# Engineering a nanobody against an iron-only hydrogenase system regulator

The target was the iron-only hydrogenase system regulator from Bacillota.

Target sequence: MAETVIMGIKIGHREEDALKVQKLLTEHGCIIKTRLGLHAAPEVANACSSIGLVLLEFFEDKADEIKKLEDELGKIESVSVSKMSL

Starting nanobody, numbered sequentially along the chain: EVQLVESGGRLVRTGGSLRLSCAASGFTSRIGAMGWFRQAPGKEREVVAAIIRSTGATWHADFVKGRFTISRDNAKNTVYLQMNSLKPEDTAVYYCAANVLSRGGGNDSENYWGQGTQVTVSS

A model of the two together, with the target as the first chain:
């Protein structure tokens, strides 16, 4: 049975880091099947808050590019990445 | 149009266990993920755990791994947070959040929030 890879990306408060994450996800958009965001409280409704979690589900058989994305995300200071296979 | 209602928060002793529930109602067919955040007084909200609705895949923050487990009951549109080995630093208001697939474009999708349930862990 083919494995489904899920990646969780925790993004801290640094807005520049959130922008870097957005750019990387766009560059790797072809391997991303589903992208879901859960973001920090909207107490500052018009602020560009970056605290949150992005959940990615990838298409099958993309292990090499997933690893490349994981490595690139790991270079971003306030970003924590974890993944799992189902 | 999604409503989230948390329940289960209460006072427990250090080392105790507690299960939180979050029931979703309204237009739940567009929910893509649900999760738990927490906020201690004077601190920013932080993500605790999340679950993808379609696959059941879960994510847990490192500070709760091995102690907290998110789960779901799709028939009830409900997610749970099982909290074990509770510590005083786990004291916070716990909020349920849902990502609703909508016309957010490439933005930070529409998130809906519950009103929160208080968890207090005493020494």
């Amino acid at each position: 049975m083919a494995e489904t890879v899920i990646m969780g990306i925790k993004i801290g408060h640094r807005e520049e880091d959130a922008l870097k994450v957005q750019k990387l996800l766009t560059e790797h958009g072809c391997i991303i099947k589903t992208r879901l965001g859960l973001h920090a409280a909207p107490e500052v409704a018009n602020a560009c808050s970056s605290i949150g979690l992005v959940l990615l589900e990838f298409f099958e058989d993309k292990a090499d590019e997933i690893k490349k994305l994981e490595d690139e995300l790991g270079k971003i200071e306030s970003v924590s990445v974890s993944k799992m296979s189902l | 149009e999604v409503q989230l209602v948390e329940s289960g928060g209460r006072l427990v002793r250090t080392g105790g266990s507690l299960r939180l529930s979050c029931a979703a109602s309204g237009f739940t067919s567009r929910i893509g993920a649900m999760g738990w955040f927490r906020q201690a007084p004077g601190k920013e909200r932080e993500v605790v755990a999340a679950i993808i609705r379609s696959t059941g895949a879960t994510w847990h923050a490192d500070f709760v791994k091995g102690r907290f487990t998110i789960s779901r009951d799709n028939a009830k549109n409900t997610v749970y947070l099982q909290m074990n080995s509770l510590k005083p630093e786990d004291t916070a208001v716990y909020y349920c959040a849902a990502n609703v697939l909508s016309r957010g474009g490439g933005n930070d999708s529409e998130n809906y929030w519950g009103q929160g349930t208080q968890v207090t862990v005493s020494s």

All structures and changes in binding described here were predicted by computer, not measured in the laboratory.

## CDR2 and its neighbouring loops

Round 1 assessed S54T, whose predicted binding was on par with that of the starting design. Neither serine nor threonine at this CDR2 position kept a steady contact with the target, so the extra methyl group apparently had little to act on. The starting design remained the template, the best design so far and the basis for the next variant.

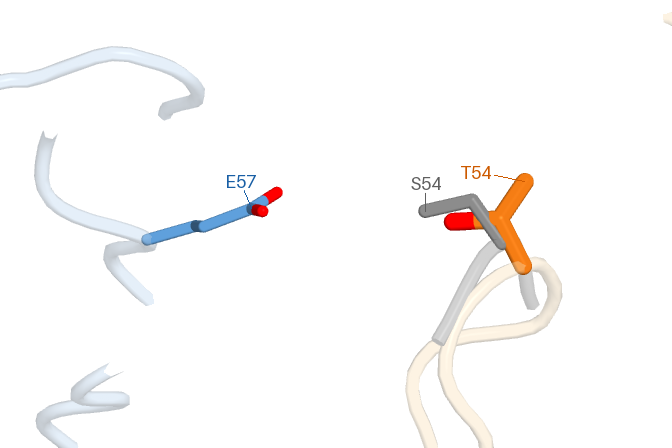
S54T is shown with target Glu57, with the old side chain in gray, the new one in orange and the target residue in blue. Each close-up shows one of several predicted models, with close polar atoms joined by dashes; the text follows the consensus of the predictions, so the two can differ.

In round 2, G32A was predicted to make the nanobody a looser binder than the template. Gly32 of CDR1 had only grazed target Leu36, and the variant could not be placed reliably on the target. So slight a contact did not explain the loss, although the loop may have needed glycine's small size or backbone freedom. Glycine was retained.

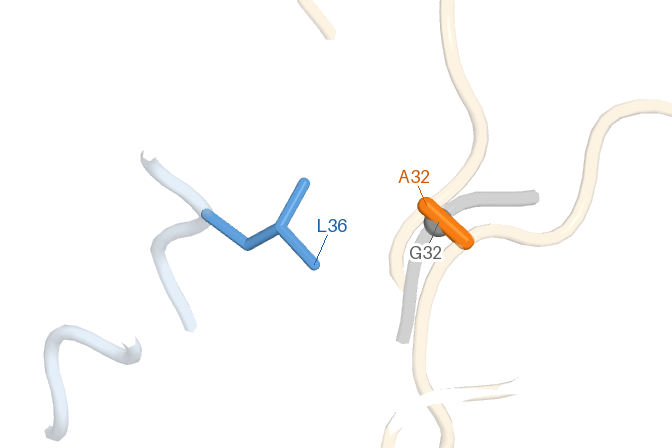
G32A is shown with target Leu36.

Round 3 combined I52P + D108N + S109G + N111I, and the estimated affinity was far lower than the template's. In the template, Ile52 of CDR2 lay against target Ile6, Leu36 and Leu55, while Asn111 of CDR3 hydrogen-bonded to the backbone of target Gly37 and His39 and touched Leu38. Binder Asp108 and Ser109 had no lasting contacts.

The variant had no dependable binding geometry and was dropped. Proline can distort a backbone, and an isoleucine side chain cannot form hydrogen bonds, but neither effect was tested separately.

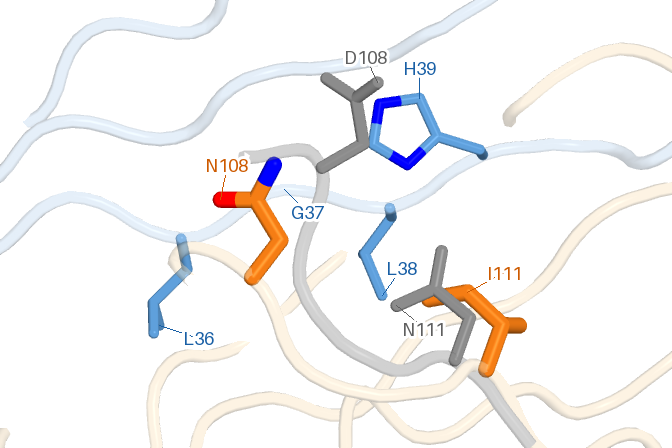
N111I and D108N are shown with target Leu36, Gly37, Leu38 and His39.

In round 4, G32Y + I52V + T55F + W59I rendered the modelled binder much less sticky toward the target. Trp59 of CDR2 had spread across target Gly8, Lys10, Leu53 and Leu55 and formed a hydrogen bond to Ser82. A glycine in a strand leaves room above it for a broad ring, which isoleucine would probably replace poorly. The variant also shortened binder Ile52 and put aromatic rings at the lightly engaged positions 32 and 55. No convincing complex emerged to separate these effects, and the template stood.

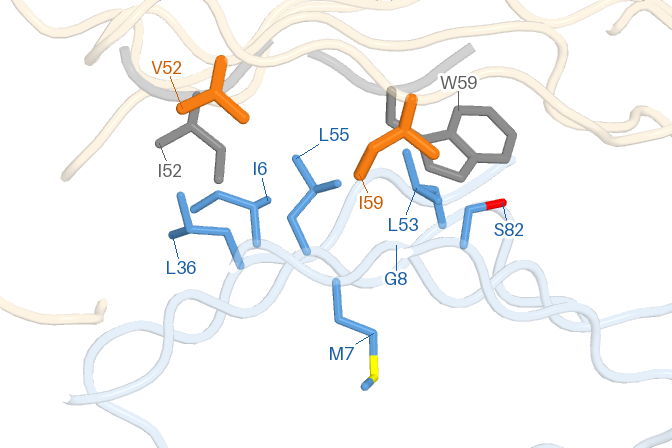
W59I and I52V are shown with target Ile6, Met7, Gly8, Leu36, Leu53, Leu55 and Ser82.

Round 5 introduced T55L, and predicted binding moved upward. Thr55 of CDR2 had merely brushed target Ile6, Glu57 and Leu86, whereas leucine settled against Glu57 and Leu86. The longer nonpolar side chain plausibly reached both the target leucine and the hydrocarbon portion of the glutamate. Although binder Asn99 lost its packing against target Gly37, this variant became the template.

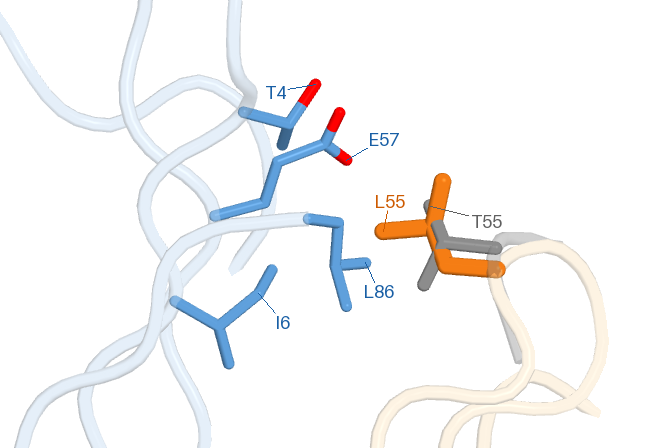
T55L is shown with target Thr4, Ile6, Glu57 and Leu86.

## The target's Leu36 to His39 strand and the sheet face

Round 6 assessed N111Q, and its computed binding matched the template's. Binder Asn111 had hydrogen-bonded to the backbone of target Gly37 and His39. The longer glutamine kept the His39 bond and the Leu38 contact, gave up the Gly37 bond and added packing against His39. Elsewhere, binder Asn99 lost its packing with target Leu36, as did binder Trp113 with target His39. Gains and losses seemed to cancel, and the substitution was not adopted.

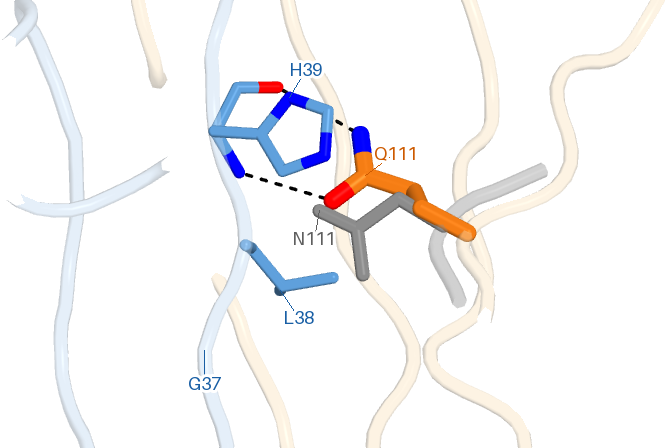
N111Q is shown with target Gly37, Leu38 and His39.

In round 7, A50W + T58I + W59V + G106E was predicted to give a far looser binder. Binder Ala50 had sat just within reach of target Leu38, Leu53 and Leu55, while binder Thr58 and Gly106 skimmed target Met84 and Arg35, respectively. The variant found no reliable position on the target. Tryptophan at 50 may have crowded the target leucines while valine at 59 uncovered the surface beside them. None of these substitutions was kept.

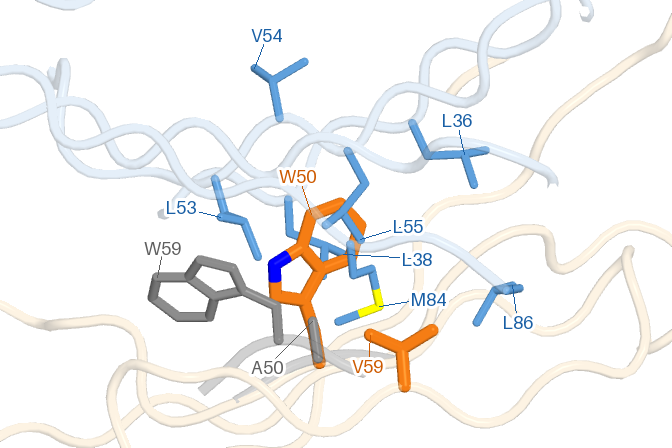
W59V and A50W are laid onto the template's pose, with target Leu36, Leu38, Leu53, Val54, Leu55, Met84 and Leu86.

Round 8 combined G32T + A33I + A57Y + N107Q, with an estimated affinity far below the template's. Binder Gly32 and Ala33 had faced target Leu36, binder Ala57 had rested against target Leu86, and binder Asn107 against target Arg35. Every substitution added bulk where the surfaces already met, which suggested overcrowding, although the predicted complex was too uncertain to locate a clash. The template was unchanged.

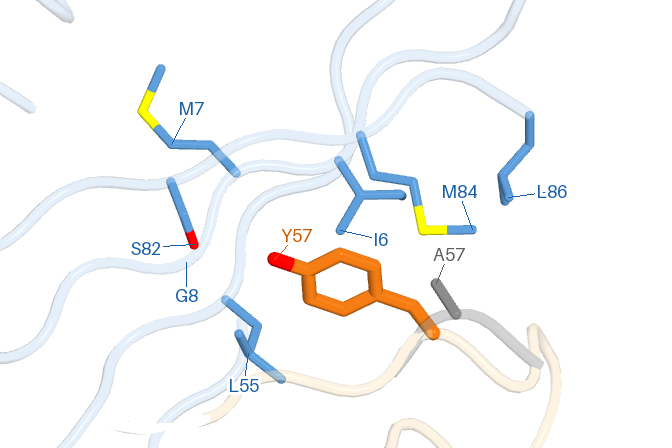
A57Y is shown with target Ile6, Met7, Gly8, Leu55, Ser82, Met84 and Leu86.

## CDR2 and the surface around target Glu57 and Leu55

In round 9, S54R rendered the modelled binder stickier toward the target. Where serine had made no steady contact, arginine formed a salt bridge with target Glu57. Its length and positive charge probably supplied what threonine had lacked in round 1. That pairing apparently outweighed both the nearby positive charge of target Lys33 and the loss of a hydrogen bond between binder Glu44 and target His13. Arg54 joined Leu55 in the template.

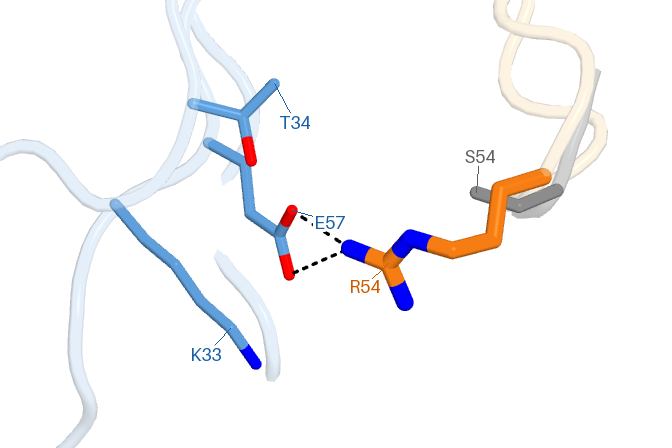
S54R is shown with target Lys33, Thr34 and Glu57.

Round 10 introduced M34W + A50L + W59I + A97M, and predicted binding fell steeply. Binder Met34, Ala50 and Ala97 had each lightly touched target Leu38, and all were enlarged at once. Binder Trp59, which met target Lys10 and Leu53 and hydrogen-bonded to Ser82, was also removed. Crowding, loss of the ring or disturbance of the nanobody's own core could each have contributed. The variant gave no trustworthy complex and was set aside.

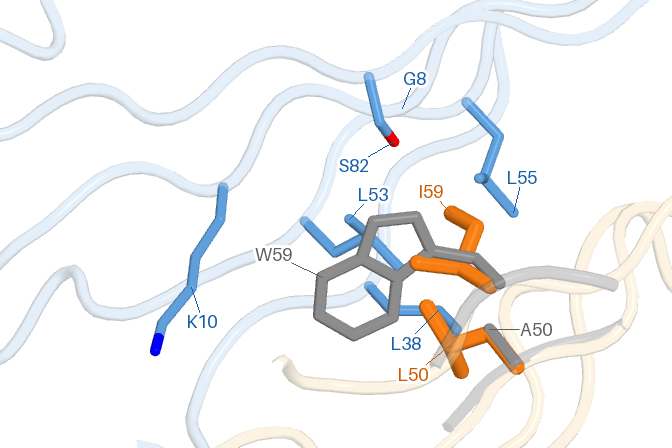
W59I and A50L are laid onto the template's pose, with target Gly8, Lys10, Leu38, Leu53, Leu55 and Ser82.

Round 11 assessed G32K + L55I + W59P + A98K, whose computed binding was far weaker than the template's. Lysines replaced small residues near target Leu36 and Leu38, which offered no partner for a charge. Isoleucine reshaped the binder side chain that had met target Ile6, Glu57 and Leu86, and proline removed the Trp59 ring while constraining the backbone. With the bound arrangement unresolved, no single cause could be assigned, and the template stood.

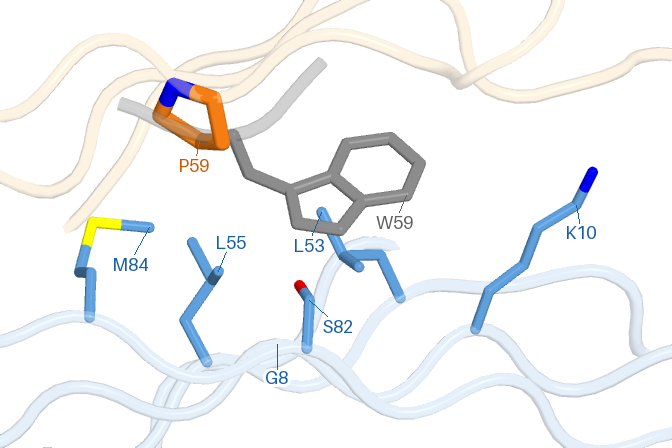
W59P is laid onto the template's pose, with target Gly8, Lys10, Leu53, Leu55, Ser82 and Met84.

## CDR3 along the Leu36 to His39 strand

In round 12, N111Q, now on the Arg54 template, was predicted to make the binder neither tighter nor looser. Glutamine again gave up the hydrogen bond to target Gly37, kept the one to the His39 backbone and lay against Leu38 and His39. Binder Glu44 regained its bond to target His13, but binder Asn99 lost its packing with target Leu36. The template kept asparagine.

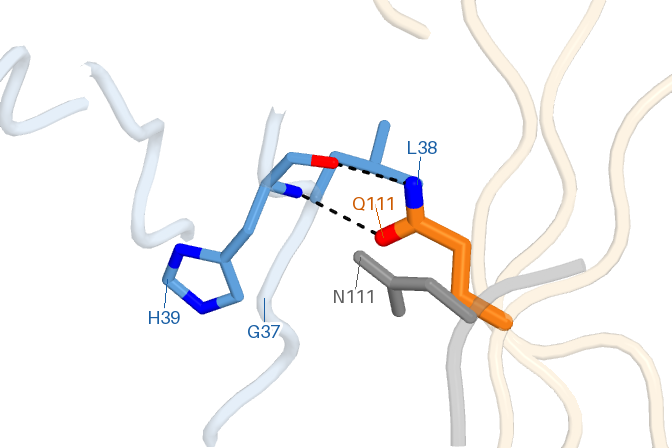
N111Q is shown with target Gly37, Leu38 and His39.

Round 13 combined R53I + N99L + L101P + N111Q, and the estimated affinity was higher than the template's. In CDR3, Leu99 lay against target Leu36 and Gly37, giving up asparagine's hydrogen bond to the Gly37 backbone. Binder Pro101 reached target Leu36, where the former leucine had made no steady contact, and Gln111 behaved as before. Binder position 53 had no lasting contact with either side chain.

Elsewhere, binder Glu44 bonded to target His13 and binder Trp113 met target Pro42, while binder Ala33 lost its packing with target Leu36. Better nonpolar coverage of Leu36, perhaps with a stiffer loop, was a reasonable explanation, but the gain belonged to the group. All four substitutions entered the template.

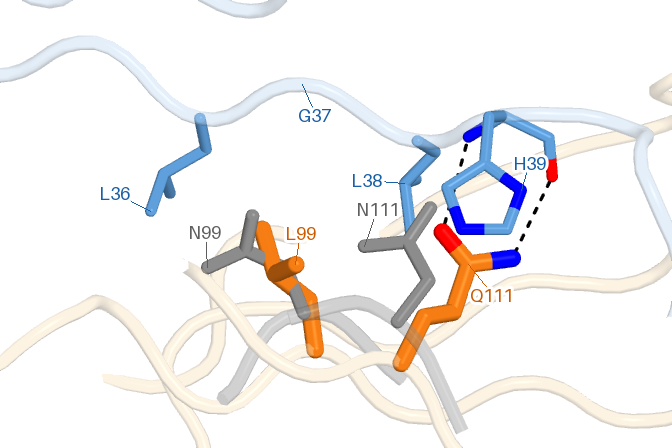
N111Q and N99L are shown with target Leu36, Gly37, Leu38 and His39.

In round 14, the reversion Q111N rendered the modelled binder far less sticky. It removed the glutamine that lay against target Leu38 and His39 and bonded to the His39 backbone, and no reliable complex was obtained. The two amides had been interchangeable in rounds 6 and 12, so the preference evidently depended on the other round 13 substitutions. The altered CDR3 may have required glutamine's extra reach. Gln111 stayed.

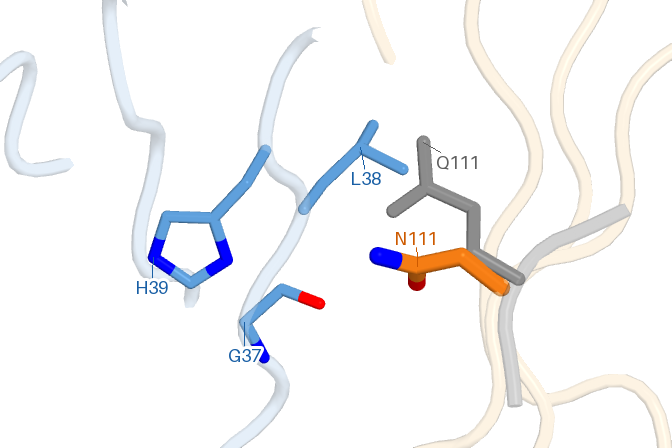
Q111N is shown with target Gly37, Leu38 and His39.

## The CDR2 tip beside target Glu57 and Leu86

Round 15 introduced R54I, and predicted binding moved sharply downward. Isoleucine relieved any repulsion from target Lys33 but could not form the salt bridge to Glu57, and the variant's placement became uncertain. This supported the value of the charge pair, although a branched, nonpolar residue may also have suited the loop poorly. Arg54 was retained.

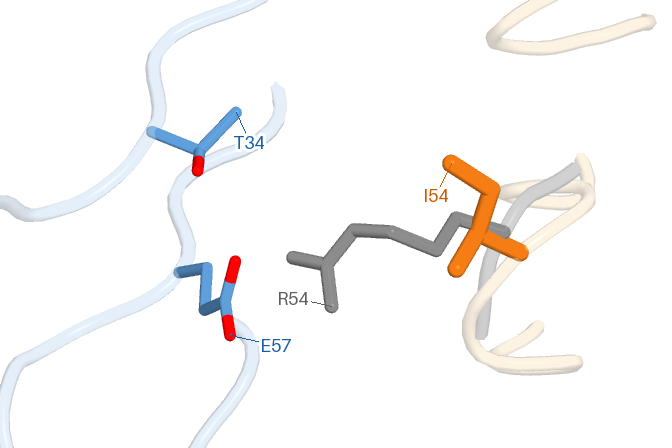
R54I is shown with target Thr34 and Glu57.

Round 16 assessed R54T + L55I + A57W + Q111V, whose computed binding was much weaker than the template's. The new side chains could supply neither the salt bridge to target Glu57 nor the hydrogen bond to target His39. Binder Leu55 was also reshaped, and tryptophan went where alanine had fitted against target Ile6 and Leu86. Any of these changes might have explained the lack of a well-defined complex, and none was carried forward.

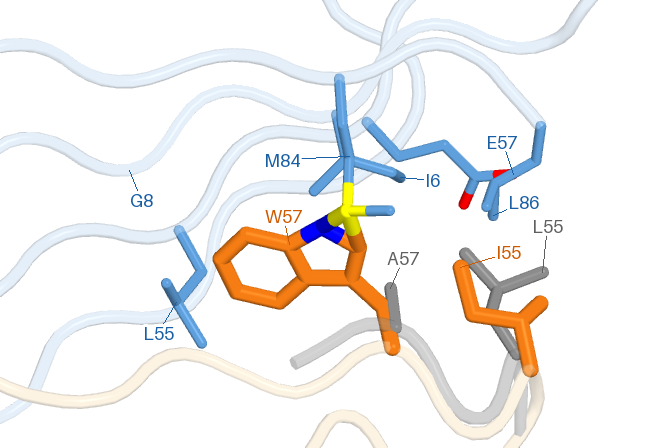
A57W and L55I are shown with target Ile6, Gly8, Leu55, Glu57, Met84 and Leu86.

In round 17, I53L + L55T + P101L + G104S was predicted to give a far looser binder. Binder Thr55 still met target Leu86 but no longer Glu57, consistent with leucine's advantage in round 5. Binder Leu101 kept the contact with target Leu36, binder Trp113 lost target Pro42, and binder positions 53 and 104 remained without steady partners. These modest changes did not fully explain so large a loss. The template was kept.

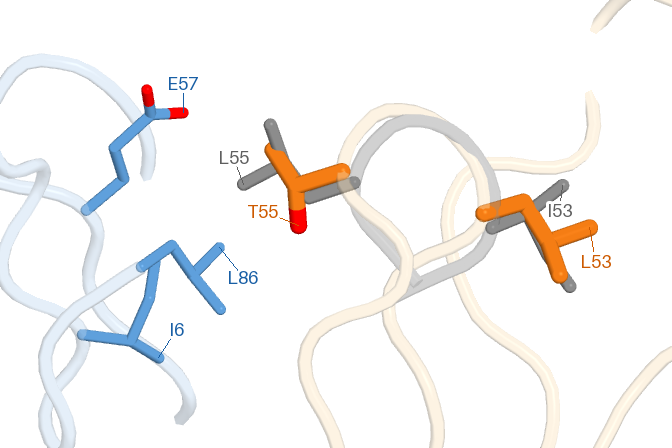
L55T and I53L are shown with target Ile6, Glu57 and Leu86.

## The whole interface

The best design came from round 13. It carried R53I + S54R + T55L + N99L + L101P + N111Q, had a confidently modelled interface and was predicted to bind far better than the starting nanobody.

Final sequence: EVQLVESGGRLVRTGGSLRLSCAASGFTSRIGAMGWFRQAPGKEREVVAAIIIRLGATWHADFVKGRFTISRDNAKNTVYLQMNSLKPEDTAVYYCAALVPSRGGGNDSEQYWGQGTQVTVSS

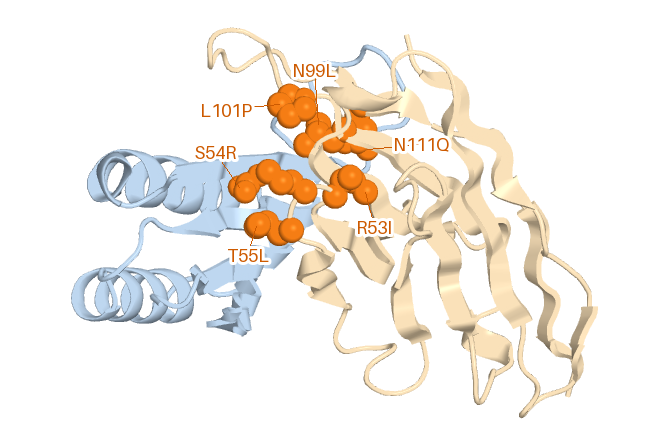
The final complex is shown with the target in pale blue, the binder in pale orange and the side chains that differ from the start as orange spheres.

The predictions favored a binder that covered the target's largely nonpolar strands. Binder Ile52 covered target Ile6, Leu36 and Leu55, and the broad ring of binder Trp59 spanned target Gly8, Lys10, Leu53 and Leu55. Framework residues Phe37, Glu44, Val47 and Trp113 extended the binder's footprint but were never varied.

In CDR2, single substitutions supported a long, positive side chain at 54 to pair with target Glu57, and leucine at 55 to meet target Glu57 and Leu86. In CDR3, the favored combination placed nonpolar Leu99 and Pro101 against target Leu36. In that setting, position 111 needed glutamine, which bonded to the target's His39 backbone, rather than the shorter asparagine.

The predictions disfavored even alanine in place of binder Gly32. They also disfavored every variant that replaced binder Ile52 or Trp59 or enlarged binder Ala33, Ala50 or Ala57, although those substitutions were only tested in groups. Overall, they favored keeping small residues where the surfaces already met and adding reach where a complementary target group was available.